# Reading side-chain changes in an antibody against Natterin-3

The starting design is an antibody Fv modelled against Natterin-3 from Entelegynae, in a sequence that may cover just one domain. Every structure and every shift in binding described here comes from computation, not from measurement.

Target: MAYCGPTSYRPVAEWVQASNGSLPPNAIEVGYDGGDIIYVGRAHHQGDNIPGKFVPSHGSCYVAWGGEEHAYHQYEVLVAPYGVTLEWRFASGSDLPPGAIQGGSTADGEPLFIGRVNHDGAMCSGKVHPSHGVLYVPYGGQECPHDTFEVLVARTINF

Starting design: VH: EVQLVQSGAEVKKPGASVKVSCKASGYTFASIIIHWVRQAPGQGLEWIGGILPIIDKIKYRRKFQGRVTMTADTSTSTVYMELSSLRSEDTAVYYCTRDPRDGSSRGEDYWGQGTLVTVSS VL: DVQVTQSPSSLSASVGDRVTITCRSSQSDELEWLYRLLSWYLHKPGKAPQLLIYGASFRASGVPDRFSGSGSGTDFTLTISSLQPEDFATYYCLQGFDMRWTFGQGTKVEIK

Predicted structure:
Amino acid sequence: MAYCGPTSYRPVAEWVQASNGSLPPNAIEVGYDGGDIIYVGRAHHQGDNIPGKFVPSHGSCYVAWGGEEHAYHQYEVLVAPYGVTLEWRFASGSDLPPGAIQGGSTADGEPLFIGRVNHDGAMCSGKVHPSHGVLYVPYGGQECPHDTFEVLVARTINF
Amino acid sequence: EVQLVQSGAEVKKPGASVKVSCKASGYTFASIIIHWVRQAPGQGLEWIGGILPIIDKIKYRRKFQGRVTMTADTSTSTVYMELSSLRSEDTAVYYCTRDPRDGSSRGEDYWGQGTLVTVSS
Amino acid sequence: DVQVTQSPSSLSASVGDRVTITCRSSQSDELEWLYRLLSWYLHKPGKAPQLLIYGASFRASGVPDRFSGSGSGTDFTLTISSLQPEDFATYYCLQGFDMRWTFGQGTKVEIK
């Protein structure tokens, strides 16, 4: 474990590899779907690296792609280590607030940001697609678009 | 297997309206953006607008705002583009196309066959 | 309004020549990734447009290796490394953002 001097380290949100429902400490909560707490997850699908929803009780991270919801038992979970402040900010279309976190990318390099929305009573997270101006969330086997939503942003904490 | 089939050529008088249809098959129609693009003789490609049918999200090029209406009928998997107050400058081939930035269509694009609209007195 | 300007408007070249077409976007916000929203199309009279390059640098399916794209910020380039007879066409860059498409004016490439 390397020494991190005062000028060589800045805490950031990070992606932690996980599987089969394992939930690392400091995972970012999205909200609830019934009795389930939903977390920000990410999985690779067909060359895209896609932010989605991690549901520990299902052992799965779900991602939206190609009109469908896709489930993965190997995934990454977004965590906020000590000193990192994350918040959800309202957005619409591709008018994203400063500090929006790039959660992934398409295979052709378009960045995908992290969003959440209440879809049919469930708070779901998913991919914000700037060329489309849409948040897509995985729900009920489907890729579900919303054009108003909240985006996850990072704020730097100064000492 | 993905197909976009447009309605046939039309001849219109100045001041009239035209409604071009684009029937989609071979994919999940409602969840993918359809764009309309035209080319007038001797001119470049011109984007008219786009629609995401499932949430009825619509964007128009500002030049056409007020003269164009796009609609979708999910029961028939058909998008419509209606252009009103036609002028001779609106004579063009009109294309519908599926947005190629969807992951399921990455690297492939799909276009309708084009619809010639002629505006003449 | 986003403007996308192509250069040159036309050019003449011989088979085997290296051809370069440039595209500049007026959208100058400071986002490093914005260039990834740029595509290049080929258009021949009587045919629908054909995607050549997407994501600034990725060749579409079936596009020959002689076509390449590059760019960063607001400046983008399509290169044809060795022009072939079938490459005479008009080429367009396209920037897509927030469900809006903006085409460049086009570059007509004439053989000989």
């Amino acid at each position: 474990m390397a020494y991190c001097g005062p000028t060589s380290y800045r805490p950031v949100a990070e992606w932690v590899q996980a599987s089969n429902g394992s939930l690392p400490p400091n995972a970012i909560e999205v909200g609830y779907d019934g009795g389930d707490i939903i977390y920000v997850g990410r999985a690779h699908h067909q060359g895209d690296n896609i932010p989605g929803k991690f549901v520990p009780s299902h052992g799965s991270c779900y991602v939206a792609w190609g009109g469908e919801e896709h489930a993965y038992h190997q995934y990454e979970v977004l965590v906020a280590p000590y000193g990192v402040t994350l918040e959800w900010r309202f957005a619409s279309g591709s008018d994203l607030p400063p500090g929006a976190i790039q959660g992934g990318s398409t295979a052709d390099g378009e960045p995908l940001f992290i969003g959440r929305v209440n879809h049919d009573g469930a708070m779901c997270s998913g991919k914000v697609h700037p060329s489309h101006g849409v948040l897509y969330v995985p729900y009920g086997g489907q890729e579900c678009p919303h054009d108003t939503f909240e985006v996850l942003v990072a704020r730097t904490i100064n000492f | 297997e993905v197909q976009l089939v447009q309605s046939g050529a039309e001849v219109k008088k100045p001041g009239a309206s035209v409604k071009v249809s684009c029937k989609a098959s071979g994919y999940t129609f409602a969840s993918i953006i359809i764009h309309w693009v035209r080319q007038a003789p001797g001119q470049g490609l011109e984007w008219i607008g786009g629609i995401l049918p499932i949430i009825d999200k619509i964007k128009y090029r500002r030049k056409f705002q007020g003269r164009v209406t796009m609609t979708a009928d999910t029961s028939t998997s058909t998008v419509y583009m209606e252009l009103s107050s036609l002028r001779s400058e609106d004579t063009a081939v009109y294309y519908c196309t599926r947005d190629p930035r969807d992951g399921s269509s990455r690297g492939e694009d799909y276009w309708g066959q084009g619809t010639l609209v002629t505006v003449s007195s | 309004d986003v403007q996308v300007t192509q250069s040159p408007s036309s050019l003449s070249a011989s088979v085997g020549d290296r051809v370069t077409i440039t595209c500049r976007s007026s959208q100058s916000d400071e986002l490093e990734w914005l260039y990834r929203l740029l595509s290049w199309y080929l258009h021949k009279p009587g045919k629908a447009p054909q995607l050549l390059i997407y994501g600034a640098s990725f060749r579409a399916s079936g596009v020959p290796d002689r076509f390449s794209g590059s760019g960063s910020g607001t400046d983008f380039t399509l290169t044809i490394s060795s022009l072939q007879p079938e490459d005479f066409a008009t080429y367009y860059c396209l920037q897509g953002f927030d469900m809006r498409w903006t085409f460049g004016q086009g570059t007509k490439v004439e053989i000989k």

HC and LC mark residues of the antibody's heavy and light chains, numbered sequentially along each. Residues with neither mark belong to the target.

In CDR-H2, HC Leu52, HC Ile54 and HC Ile55 gather around Pro145, while HC Ile33 in CDR-H1 rests against His132. From CDR-H3, HC Arg101 forms salt bridges with Asp108 and Glu110, and HC Ser104 meets Trp65. LC Trp33 covers Pro111, Phe113 and Pro130, and CDR-L3 hydrogen-bonds to the target's backbone.

Each variant is built on the best design so far, called the template, and compared with it.

## HC Ile33 to Leu and HC Arg101 to Tyr

This pair comes out behind in the prediction. Leucine keeps the contact with His132, but tyrosine gives up the salt bridges to Asp108 and Glu110 and leans on Ser131. Losing a positive charge beside these acids is a plausible cost, though neither change is tested alone.

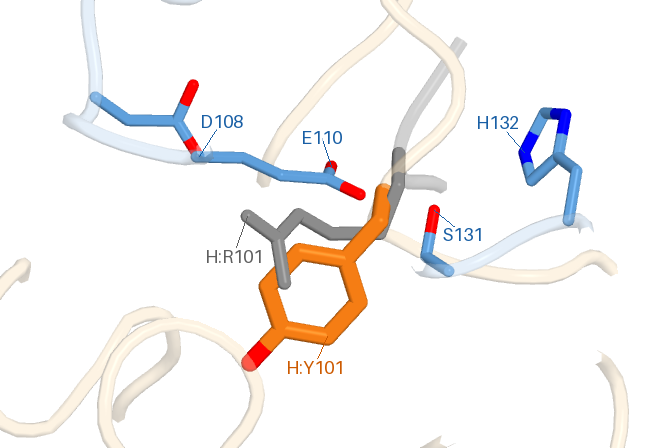
HC Arg101 to Tyr, with the old side chain in gray, the new one in orange, and target residues Asp108, Glu110, Ser131 and His132 in blue. Only one of the repeated predictions is pictured each time, with dashes for its possible hydrogen bonds; the text goes by what most predictions agree on, which may be fewer bonds.

## HC Ile54 to Ala

Alanine comes out ahead in the prediction and enters the template. It still reaches Pro145, while HC Ile55 picks up His146, HC Thr28 meets Gly67, and HC Arg106 stops resting against Asp108. Removing a branched side chain may let the neighbouring residues settle more comfortably.

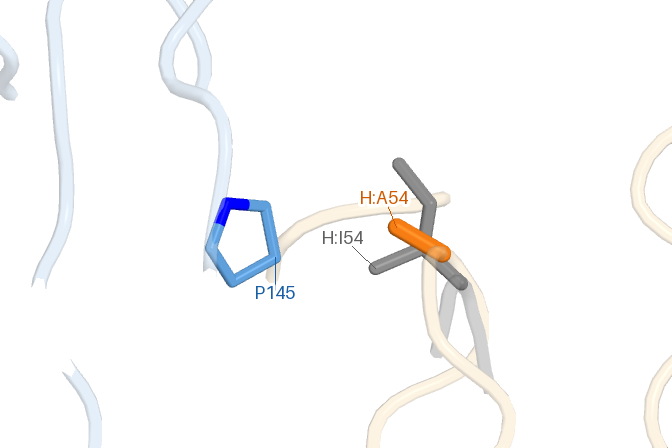
HC Ile54 to Ala beside target Pro145.

## HC Ser104 to Arg and LC Asp98 to Ser

The prediction puts this variant behind the template. Arginine only grazes Trp65, where serine sat snugly. LC Ser98 has backbone hydrogen bonds to Pro130 and Ser131 but loses aspartate's hold on Ser94. Either loss could outweigh the hydrogen bonds gained elsewhere.

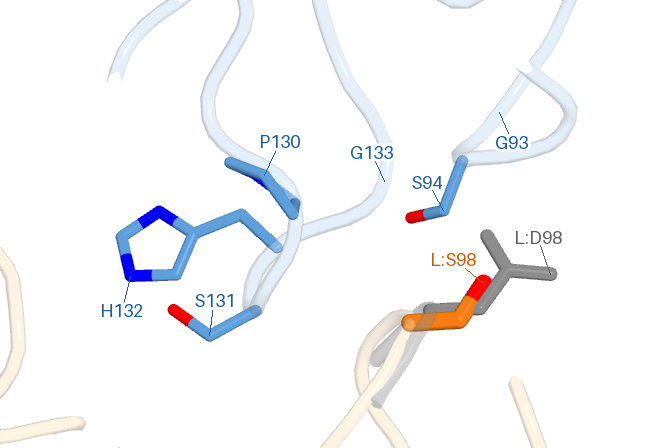
LC Asp98 to Ser among target residues including Ser94, Pro130 and Ser131.

## HC Ile32 to Arg and HC Arg101 to Tyr

Together, these changes fall behind. HC Arg32 brushes Gly66, where isoleucine had no stable contact. At HC position 101, arginine and tyrosine alike only skim Asp108, His129, Ser131 and His132 in this comparison, so the contacts leave the result unexplained.

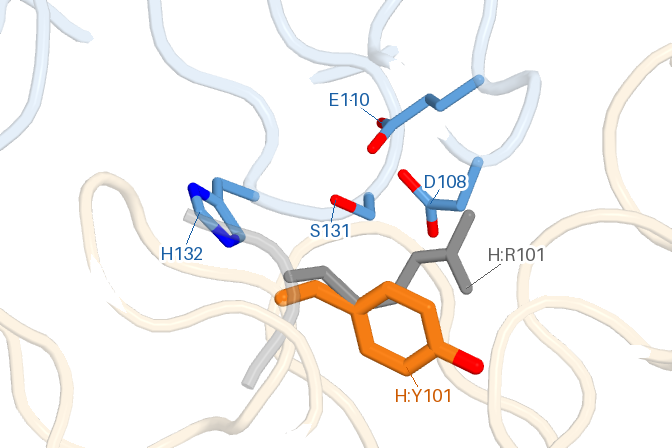
HC Arg101 to Tyr with target Asp108, Glu110, Ser131 and His132.

## HC Ser31 to Thr

Threonine comes out about level, so the template keeps serine. Its extra methyl group accompanies a firmer contact with Pro145, in place of serine's glancing contacts with Gly67, Tyr136, Glu143 and Pro145. Closer packing need not improve predicted binding.

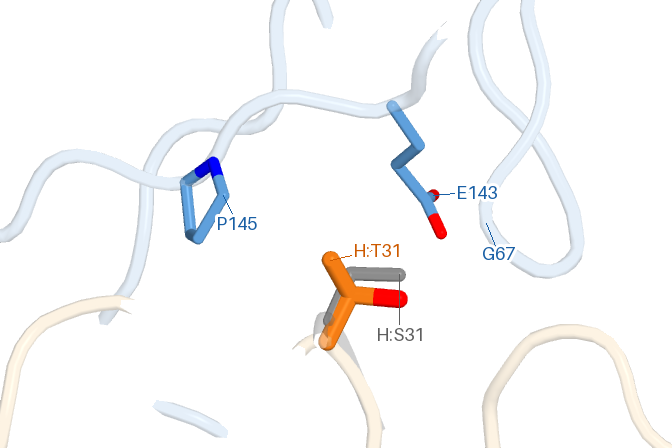
HC Ser31 to Thr near target Gly67, Glu143 and Pro145.

## HC Asp99 to Arg and HC Gly103 to Leu

This variant trails the template in the prediction. Arginine loses aspartate's faint contact with His132, and leucine loses glycine's backbone hydrogen bond to Trp65. HC Asp102 also ends up near the like-charged Asp48. The pair may distort CDR-H3, but their effects cannot be separated.

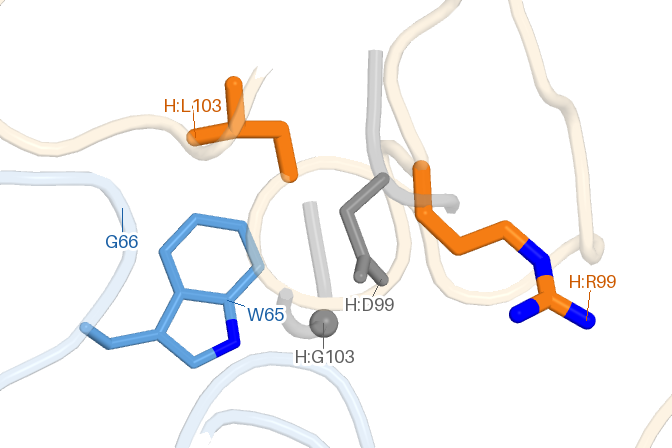
HC Gly103 to Leu and HC Asp99 to Arg near target Trp65 and Gly66, with the old binder overlaid on the new pose.

## HC Leu52 to Trp

Tryptophan lands far behind in the prediction. Leucine nestles against Val134 and Pro145, whereas the variant cannot be placed reliably. The large ring probably does not fit, although no trustworthy contacts are available to confirm this.

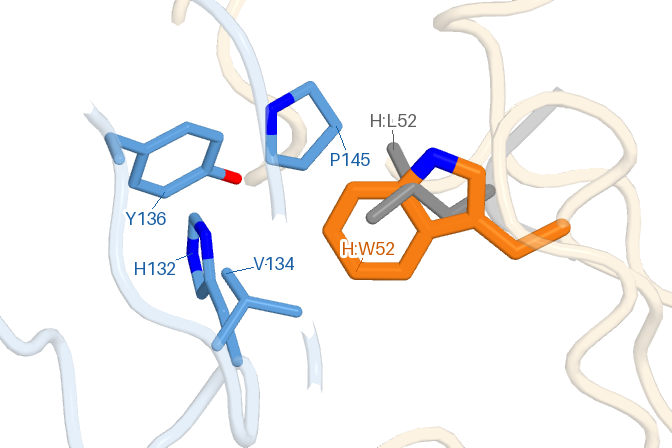
HC Leu52 to Trp with target His132, Val134, Tyr136 and Pro145.

## LC Gly55 to Arg

With arginine here, the design comes out behind. Glycine hardly reaches Asp108, while arginine lies against Asp108 and Gly109. However, LC Arg36 loses Gly109, LC Leu37 loses Ser131 and LC Phe58 loses Asp108. The long side chain seems to displace its neighbours, at a cost that new HC contacts do not repay.

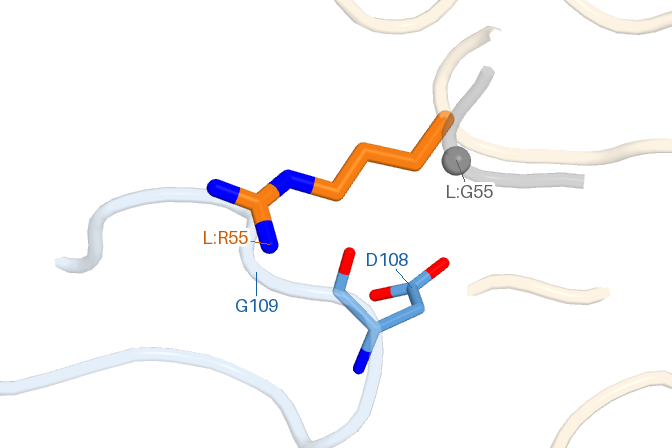
LC Gly55 to Arg beside target Asp108 and Gly109.

## LC Arg36 to His

The prediction is essentially unchanged, and arginine stays. Histidine gives up the contact with Gly109, and LC Leu37 slips off Ser131, suggesting that these contacts contribute little.

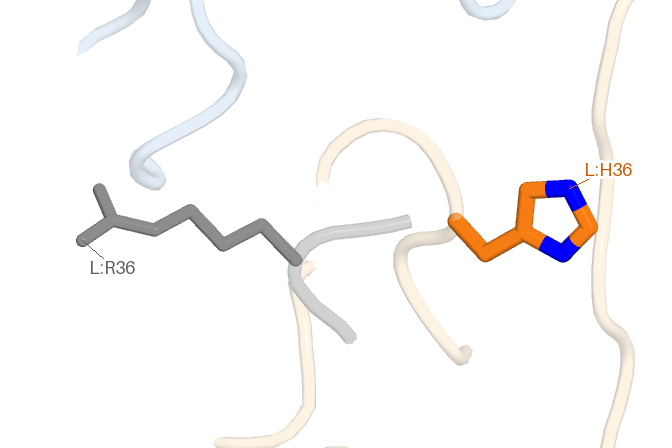
LC Arg36 to His, with the old binder overlaid on the new pose and no target residue near enough to draw.

## HC Ile33 to His

This change comes out far behind. Histidine keeps isoleucine's contact with His132 and adds a hydrogen bond to its backbone, while HC Arg106 gains a salt bridge to Asp108. These gains do not explain the outcome. One possibility is that burying a polar ring costs more than its hydrogen bond returns.

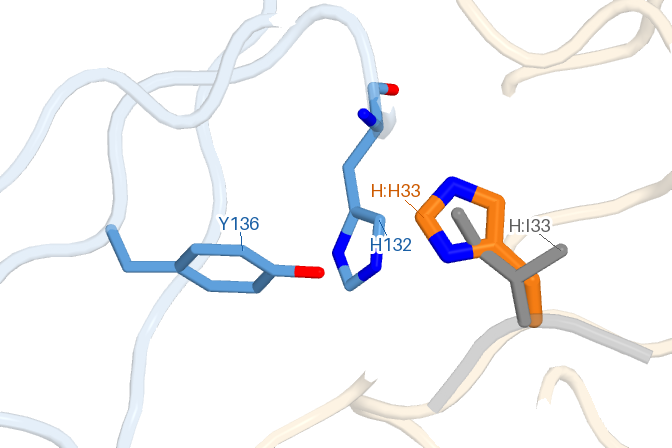
HC Ile33 to His next to target His132 and Tyr136.

## HC Ser104 to Trp

The tryptophan variant ends up behind in the prediction, despite keeping serine's contact with Trp65 and extending to Gly66. The contacts offer no clear cause, but this and the earlier arginine variant are both consistent with a preference for a small residue.

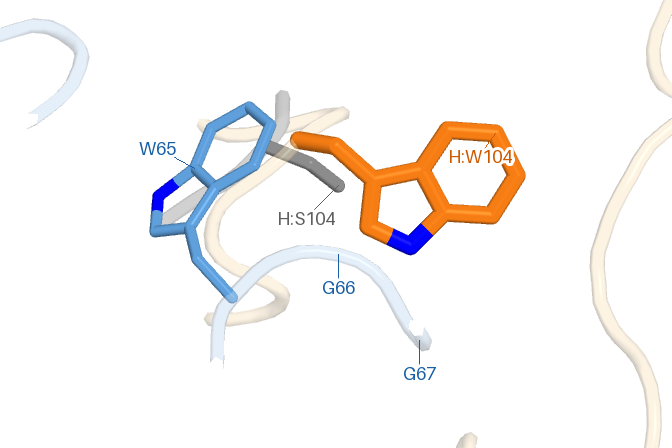
HC Ser104 to Trp alongside target Trp65, Gly66 and Gly67.

## HC Ser105 to Pro

Proline comes out far ahead in the prediction and is carried forward. Serine has no lasting contact with the target, whereas proline sits against Trp65. HC Thr28 gains a hydrogen bond to Glu68 and HC Ser31 to the Glu143 backbone, although LC Asp98 loses its bond to the Ser94 backbone. Proline rings pair well with aromatic faces and restrict backbone motion, and both properties may help here.

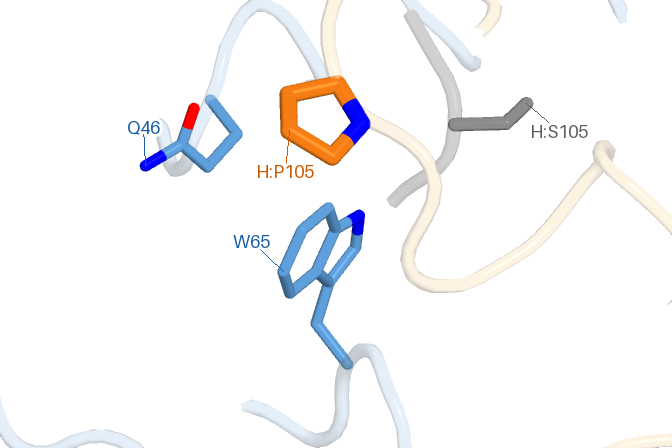
HC Ser105 to Pro with target Gln46 and Trp65.

## HC Asp102 to Ile and LC Tyr35 to Trp

The prediction places this pair far behind the template. Although HC Asp102 lies near the like-charged Glu143, it forms a salt bridge with Lys127 and a hydrogen bond to the Gly66 backbone. Isoleucine loses these and merely brushes Trp65. LC Trp35 also loses tyrosine's contacts with Pro111, Phe113 and Pro130, so either change could be responsible.

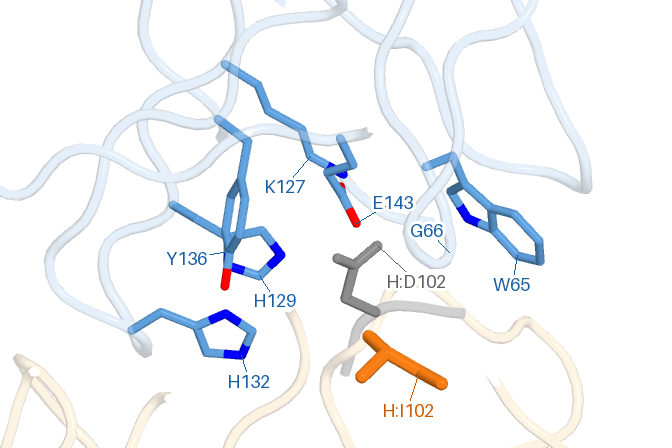
HC Asp102 to Ile among target residues including Trp65, Gly66, Lys127 and Glu143.

## HC Ala54 to Met and LC Tyr54 to His

This variant moves ahead in the prediction and becomes the template. Methionine keeps alanine's contact with Pro145. Histidine, at a framework position, lies against Asp108 as tyrosine did and adds a hydrogen bond to it. HC Ser31 also bonds to the Glu143 side chain, and HC Pro105 reaches Gln46. Like alanine, methionine lacks isoleucine's branch near the backbone, which may suit the site, but the gain can be credited only to the pair.

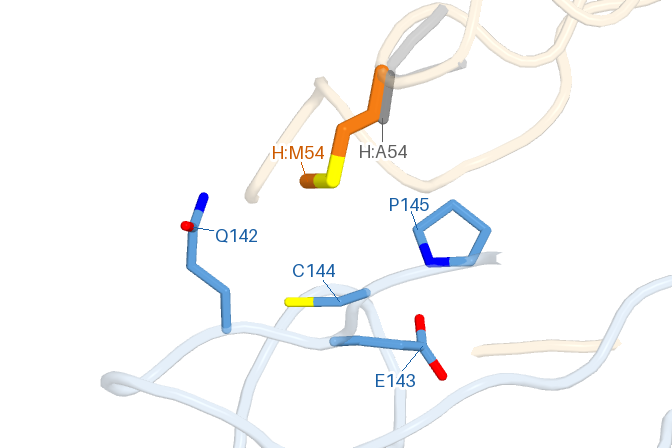
HC Ala54 to Met beside target Gln142, Glu143, Cys144 and Pro145.

## HC Ser31 to Arg and LC Leu37 to His

These changes leave the variant far behind. Arginine gains a hydrogen bond to Gln142 and keeps the one to the Glu143 backbone, but loses serine's bond to the Glu143 side chain. HC Thr28 lets go of Gly67 and Glu68, and HC Ile32 of Gly66. LC His37 retains Glu110 but not Ser131. Disruption of CDR-H1 is a possible cause, though the LC change may share the cost.

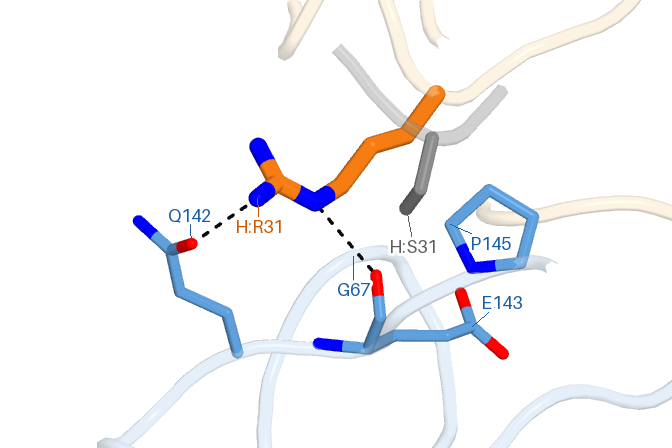
HC Ser31 to Arg with target Gly67, Gln142, Glu143 and Pro145.

## The resulting design

The best design of the series differs from the start by HC Ile54 to Met, HC Ser105 to Pro and LC Tyr54 to His. It comes out far ahead of the start in the prediction, with a confidently modelled interface.

Final design: VH: EVQLVQSGAEVKKPGASVKVSCKASGYTFASIIIHWVRQAPGQGLEWIGGILPMIDKIKYRRKFQGRVTMTADTSTSTVYMELSSLRSEDTAVYYCTRDPRDGSPRGEDYWGQGTLVTVSS VL: DVQVTQSPSSLSASVGDRVTITCRSSQSDELEWLYRLLSWYLHKPGKAPQLLIHGASFRASGVPDRFSGSGSGTDFTLTISSLQPEDFATYYCLQGFDMRWTFGQGTKVEIK

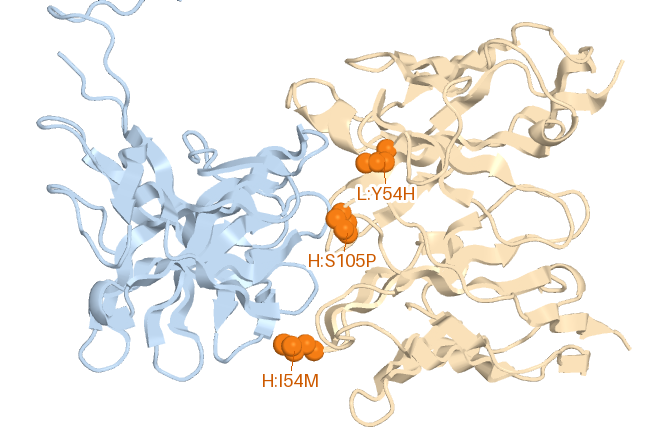
The whole final complex, with the target in pale blue, the binder in pale orange and the side chains that differ from the start as orange spheres.

## What Natterin-3 wants from a binder

The predictions favor nonpolar side chains of moderate size against the target's rings: proline at HC 105 on Trp65, isoleucine at HC 33 on His132, and leucine at HC 52 on Pro145 and nearby Val134. At HC 54, alanine is preferred to isoleucine, and methionine does well in combination with LC His54.

They also favor designs that keep matched polar partners: HC Arg101 with Asp108 and Glu110, HC Asp102 with Lys127, LC His54 with Asp108, LC Asp98 with Ser94, and a small hydroxyl residue at HC 31 near Glu143. This evidence is less direct, since it comes mostly from paired changes. LC Trp33 covers the hydrophobic patch around Phe113 in both the starting and final designs, but is never varied.

The predictions disfavor bulky replacements at HC 52, HC 104 and LC 55, and histidine at HC 33. Several of these add contacts yet fall behind, so a new contact is best judged alongside what it buries and what its neighbours lose.